# Designing a minibinder against a Dabb family protein

An aspartate on a target helix is the most distinctive residue of this site, a negative charge set beside a hydrophobic patch. The target is a Dabb family protein from Actinomycetes, and the binder is an 88-residue minibinder. Nothing here has been assayed: all structures and all effects on binding are model predictions.

Target sequence: MVTFVLKDGTSDAAIQEVEKALGKLPDLIPELLDYQFGRDLGLNEKNGGFAATAVVAKPEDVFVYLDHPEHVRVSRELLGPHVAHKLAVQFEIDASPRPTAGRTS

Starting binder: GKKFDFKKYLKKEDGYPEDQPPFDAEFDGKKYKIRLIKRKNNLWLANVEDENGKAYAFPVNLKEDDTKEDVLRKIRKGLRERIKRLQQ

Structure prediction before any mutation:
């Protein structure tokens, strides 16, 4: 999972373009068992502005996602110009099967 | 055969894949641009881009003593499997 603190003055349109591009990645990266992202809801003042979560079966599959040319393009060209800081964590979750939520846009 | 010159094509560890020097290959009559990424724990990935700009990423089981022929064979196999998986 990763959270982003956005630069002041980041437009809604810029983040909508990011969201549109990220939404295409599950079709390109079948290793993504679950993929959720979005803007902070504004419930707390110290929150970051945007977050993404990806679930993969194996630790090595993380890099199939992170290093995918389309993910790199979105991260470097669309989101990166607006990022002040980011913090990422990769951690193990329970291997028990879970229903996929992949029908959301 | 001669060992593949990984030092020529792995310039930055932990950088973006697009920062690695590419090399060209032809598989089944089609041209591709290939970039190699080596991550921790001897994890290798290939990023492959076709002439139309369509891009693929997949793990490959490369070894430091692989020849160029070995590297290309492994990437070709990985690309075929990747395309098949994306069609399902």
């Amino acid at each position: 999972m990763v959270t982003f603190v956005l630069k002041d003055g980041t437009s809604d349109a810029a983040i909508q373009e990011v969201e549109k591009a990220l939404g295409k990645l599950p079709d390109l990266i079948p290793e993504l068992l679950d993929y959720q992202f979005g803007r902070d809801l504004g419930l707390n003042e110290k929150n970051g502005g945007f977050a993404a979560t990806a679930v993969v079966a194996k630790p090595e599959d993380v890099f199939v996602y992170l290093d995918h040319p389309e993910h790199v393009r979105v991260s470097r060209e669309l989101l990166g110009p607006h990022v002040a800081h980011k913090l990422a964590v990769q951690f193990e979750i329970d291997a028990s099967p879970r229903p996929t939520a992949g029908r959301t846009s | 055969g001669k060992k593949f010159d990984f030092k020529k094509y792995l310039k930055k560890e932990d950088g973006y894949p697009e920062d690695q020097p590419p090399f060209d290959a032809e598989f089944d009559g089609k041209k591709y641009k290939i970039r190699l990424i080596k991550r921790k724990n001897n994890l290798w990935l290939a990023n492959v881009e076709d002439e139309n700009g369509k891009a693929y990423a997949f793990p490959v089981n490369l070894k430091e003593d692989d020849t160029k022929e070995d590297v290309l064979r492994k990437i070709r196999k990985g690309l075929r499997e990747r395309i098949k998986r994306l069609q399902q």

That aspartate is the target's Asp67, flanked by Phe63, Val64, His68 and Pro69. The binder's strands cover this stretch, its helix meets the target's Leu28, Pro30 and Glu31, and a binder loop reaches Val72 and Arg76. Each variant is compared with the working design, the best so far, and every substitution is in the binder.

## 1. Isoleucine 37 to proline

If isoleucine 37 were changed to proline, binding would probably be compromised. Ile37, in the second strand, only grazes the target's Asp67, yet the variant cannot be placed reliably on the target. Proline lacks a backbone NH and fits strands poorly, so the damage may be to the binder's sheet.

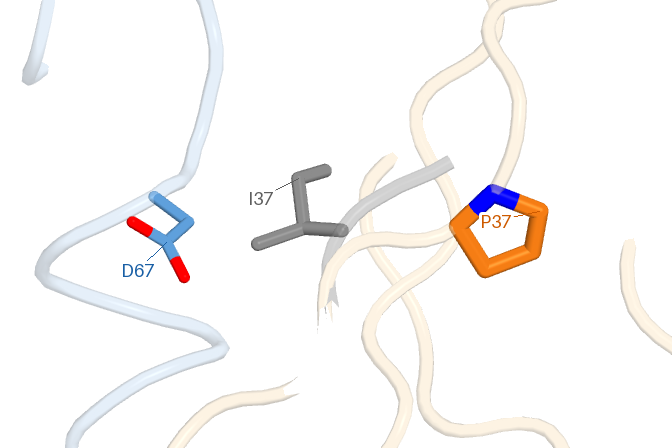
Isoleucine 37 to proline, overlaid on the earlier pose near Asp67, with the old side chain gray, the new one orange and the target blue. Here and below, any dashes link polar atoms that lie close in one sampled model; only those that persist from model to model count as bonds in the text.

## 2. Alanine 57 to arginine

What alanine 57 to arginine does to predicted binding is weaken it severely. Ala57, in the fourth strand, rests against the target's His68, and with arginine no dependable pose emerges. A space that suits a methyl group likely cannot hold a long, charged chain.

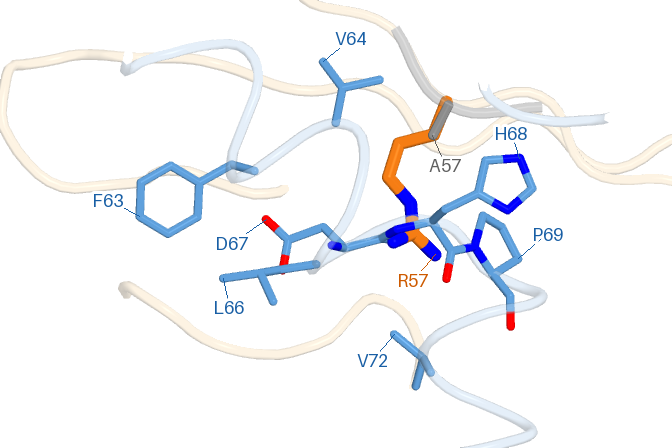
Alanine 57 to arginine, overlaid on the earlier pose, with the target's His68 and its neighbors.

## 3. Arginine 39 to lysine

When arginine 39 is changed to lysine, contact with the target should weaken sharply. Arg39, in the second strand, lies against the target's Phe63 and forms a salt bridge with Asp67. Lysine keeps the charge, but the pose becomes uncertain. The flat guanidinium group, suited to both aromatic rings and carboxylates, seems to matter.

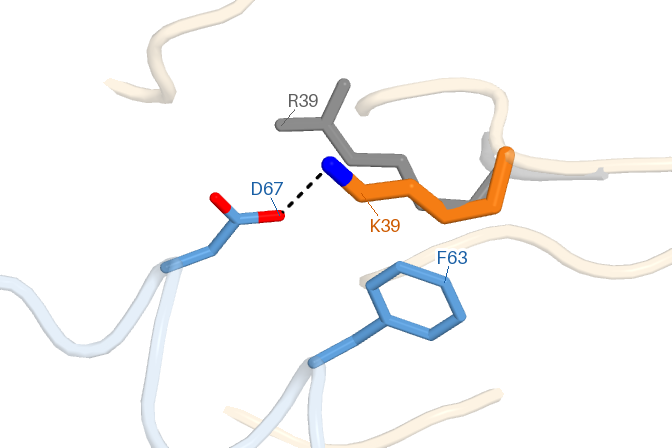
Arginine 39 to lysine beside the target's Phe63 and Asp67.

## 4. Arginine 82 to tyrosine

The model says arginine 82 to tyrosine greatly weakens the interface. From the binder's helix, Arg82 hydrogen-bonds to the backbone of the target's Leu28, touches Pro30 and pairs with Glu31. Tyrosine cannot supply that salt bridge, which may be why the variant finds no convincing placement.

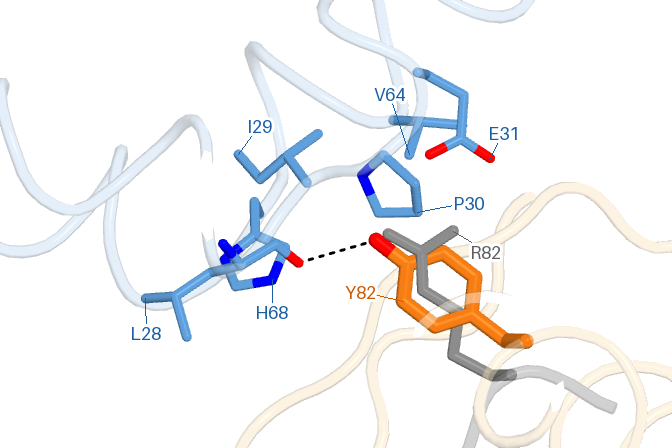
Arginine 82 to tyrosine near the target's Leu28, Pro30 and Glu31.

## 5. Tyrosine 16 to histidine, arginine 85 to asparagine, leucine 86 to glutamine

Should tyrosine 16 to histidine, arginine 85 to asparagine and leucine 86 to glutamine be adopted, the target is expected to be held far more weakly. The loop's Tyr16 leans on the target's Arg76. On the helix, Arg85 touches Pro30 and pairs with Glu31, while Leu86 covers Leu28 and Pro30. The variant has no reliable pose. It gives up both charge and hydrophobic surface, and no single substitution can be blamed.

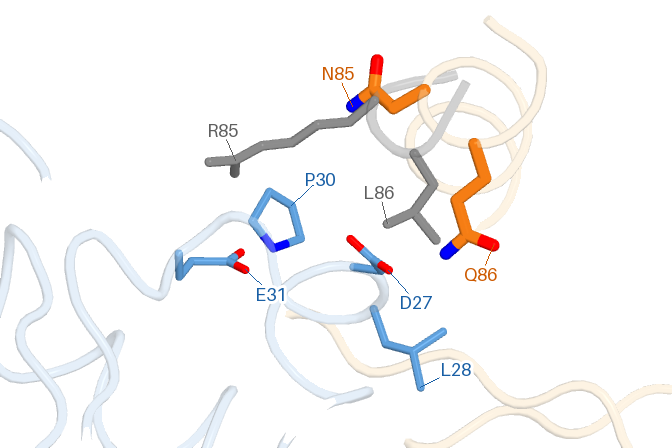
Leucine 86 to glutamine and arginine 85 to asparagine, overlaid on the earlier pose near the target's Leu28, Pro30 and Glu31.

## 6. Glutamine 20 to asparagine

If glutamine 20 were changed to asparagine, binding would probably be improved. Neither side chain keeps steady contact with the target, so direct contacts do not explain the gain, though the shorter amide might reshape its loop. This becomes the working design.

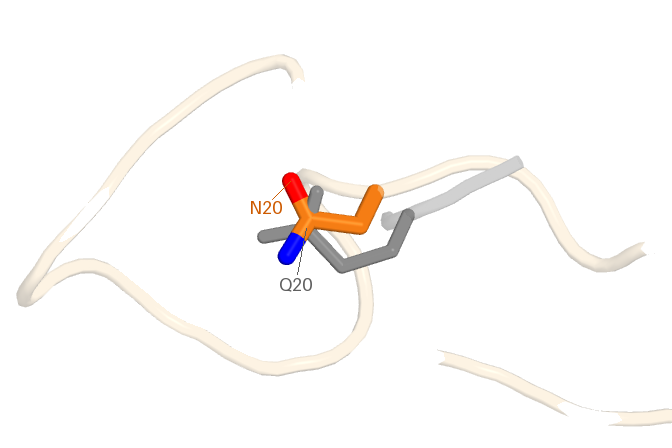
Glutamine 20 to asparagine, with no target residue near enough to draw.

## 7. Leucine 43 to tyrosine

What leucine 43 to tyrosine does to predicted binding is leave it about as is. Leu43, in the third strand, sits against the target's Glu60 and Phe63. Tyrosine preserves that packing and adds a hydrogen bond to the Glu60 backbone, with no clear benefit. Leucine stays.

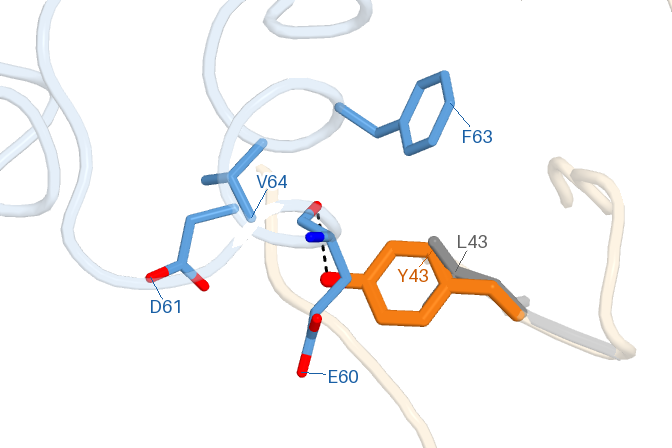
Leucine 43 to tyrosine beside the target's Glu60 and Phe63.

## 8. Isoleucine 37 to leucine, arginine 39 to glutamate, arginine 85 to serine

When isoleucine 37 to leucine, arginine 39 to glutamate and arginine 85 to serine are applied, contact should weaken drastically. In the working design, Ile37 packs against the target's Asp67, while the arginines pair with Asp67 and Glu31. The variant's placement is uncertain. Glutamate probably repels Asp67, and serine cannot form a salt bridge, but the effects cannot be separated.

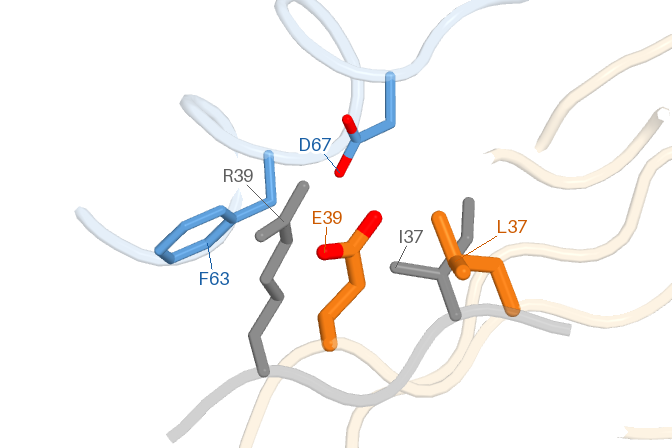
Arginine 39 to glutamate and isoleucine 37 to leucine near the target's Phe63 and Asp67.

## 9. Isoleucine 37 to histidine

The model says isoleucine 37 to histidine weakens the interface a great deal. Histidine trades packing on the target's Asp67 for a hydrogen bond to it. Elsewhere, the binder's Leu86 loses Leu28, and its loop contacts shift: Tyr16 and Glu18 replace Pro17 on Val72, and Asp19 replaces Glu18 at Arg76. Together with the proline result, this suggests that a strand-favoring hydrophobic residue helps seat the binder.

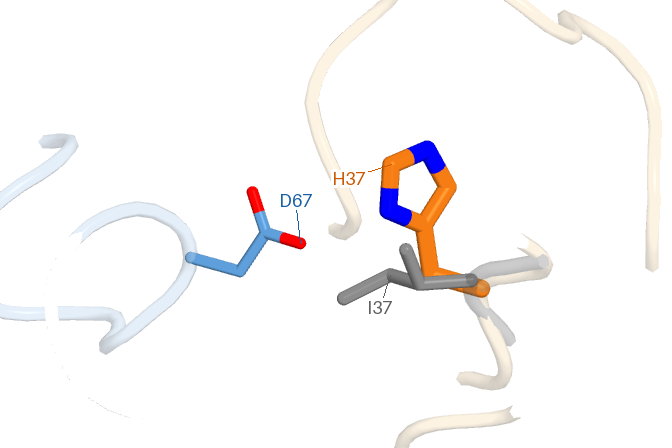
Isoleucine 37 to histidine beside the target's Asp67.

## 10. Leucine 43 to arginine

Should leucine 43 to arginine be adopted, the target will likely be held more weakly. Arginine still touches the target's Glu60, but forms no salt bridge and loses Phe63. Leucine and tyrosine both reach that ring, so covering it appears to be this position's job.

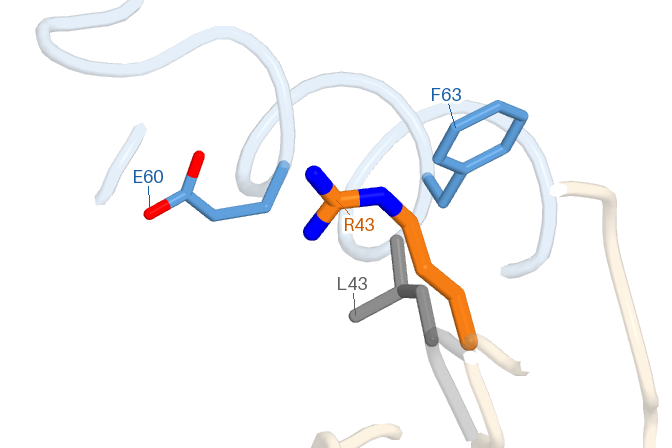
Leucine 43 to arginine beside the target's Glu60 and Phe63.

## 11. Leucine 43 to glutamate, alanine 57 to valine, arginine 82 to phenylalanine

If leucine 43 to glutamate, alanine 57 to valine and arginine 82 to phenylalanine were made together, binding would probably be badly compromised. No trustworthy pose remains. The variant puts an acid near the target's Glu60, adds bulk at His68 and removes a partner of Glu31. Any of these could contribute.

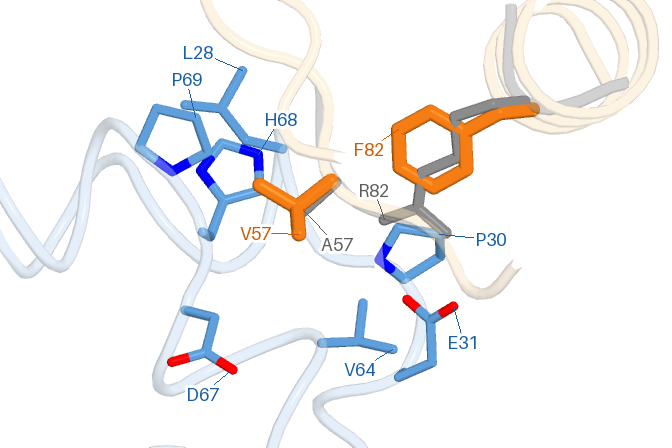
Arginine 82 to phenylalanine and alanine 57 to valine, overlaid on the earlier pose near the target's Pro30, Glu31 and His68.

## 12. Lysine 2 to glutamate, lysine 68 to glutamate, arginine 85 to lysine

What lysine 2 to glutamate, lysine 68 to glutamate and arginine 85 to lysine do to predicted binding is weaken it. Binder positions 2, in a loop, and 68, in the helix, have no steady target contact before or after. Lys85 keeps arginine's contacts with the target's Pro30 and Glu31. The contacts leave the loss unexplained, although added negative charge might suit this acidic site poorly.

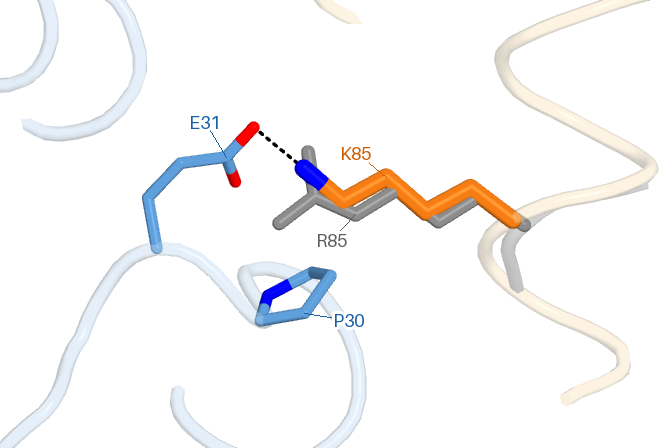
Arginine 85 to lysine beside the target's Pro30 and Glu31.

## 13. Alanine 55 to glutamate

When alanine 55 is changed to glutamate, contact with the target should fall off steeply. Ala55, in the fourth strand, lies against the target's Pro69, and the variant cannot be placed with confidence. Glutamate probably crowds the proline and brings its charge close to Glu70.

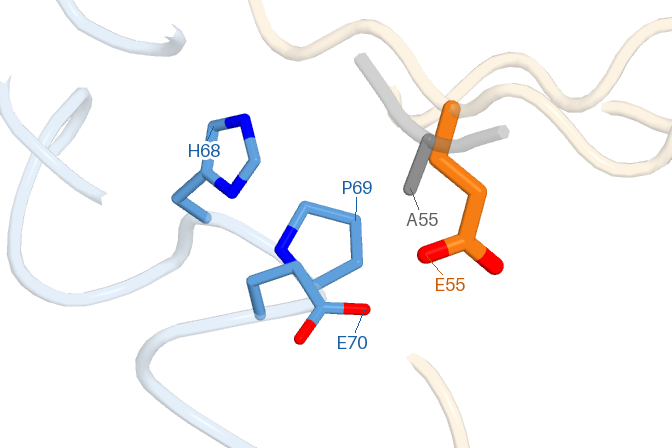
Alanine 55 to glutamate near the target's His68, Pro69 and Glu70.

## 14. Lysine 7 to glutamate, glycine 15 to glutamate, glutamate 18 to glutamine

The model says lysine 7 to glutamate, glycine 15 to glutamate and glutamate 18 to glutamine together strengthen the interface. All are in loops, and positions 7 and 15 make no lasting target contact in either form. Gln18 gives up glutamate's salt bridge with the target's Arg76 and packs on Pro69 and Val72, while the binder's Asp19 takes over the bridge. Adding packing while retaining a charge pair may explain the gain, but no substitution is isolated. Added acid, at least, is not always harmful. All three enter the working design.

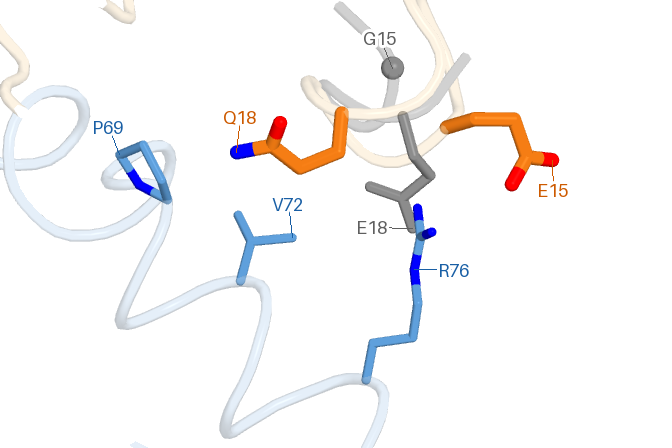
Glutamate 18 to glutamine and glycine 15 to glutamate, with the target's Pro69, Val72 and Arg76.

## 15. Leucine 45 to threonine

Should leucine 45 to threonine be adopted, the target is predicted to be held more weakly. Leu45, in the third strand, covers the target's Phe63 and Val64. Threonine leaves both to touch and hydrogen-bond with Asp67, and the binder's Arg82 regains its bond to the Leu28 backbone. These polar gains apparently cannot repay the lost hydrophobic packing.

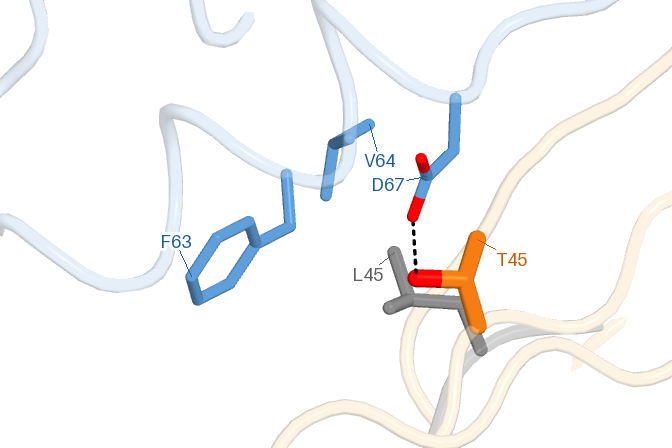
Leucine 45 to threonine near the target's Phe63, Val64 and Asp67.

## 16. Asparagine 47 to alanine

If asparagine 47 were changed to alanine, binding would probably be improved. Asn47, in the third strand, hydrogen-bonds to the backbone of the target's Asp67 and touches Pro69. Alanine drops the bond but keeps Pro69, which the binder's Glu49 now also contacts. A smaller side chain may let the sheet settle closer. The substitution is kept.

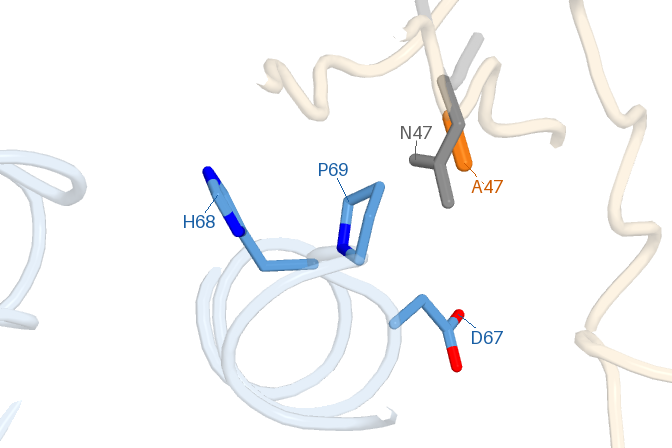
Asparagine 47 to alanine near the target's Asp67, His68 and Pro69.

## What the target wants

The best design is variant 16, carrying Glu7, Glu15, Gln18, Asn20 and Ala47. Its interface is modelled with confidence, and its predicted binding is far better than the starting binder's.

Final binder: GKKFDFEKYLKKEDEYPQDNPPFDAEFDGKKYKIRLIKRKNNLWLAAVEDENGKAYAFPVNLKEDDTKEDVLRKIRKGLRERIKRLQQ

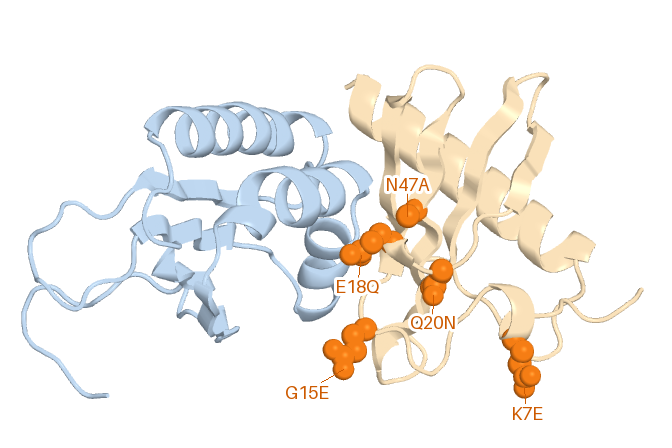
The final complex, with the target pale blue, the binder pale orange and the substituted side chains as orange spheres.

The predictions favor small residues against the target's His68 and Pro69, with alanine at binder positions 47, 55 and 57. They favor hydrophobic cover for Phe63 and Val64, from Leu45 and either leucine or tyrosine at 43, along with Ile37 beside Asp67.

They also favor Arg39 facing the target's Asp67 and Arg82 facing Glu31. Arg85 at Glu31, Leu86 over Leu28 and Pro30, and Gln18 and Asp19 at Val72 and Arg76 complete the interface, though none is tested alone.

The predictions argue against large, charged side chains at binder positions 55 and 57, lysine at 39, tyrosine at 82, proline or histidine at 37, and trading hydrophobic packing for a hydrogen bond.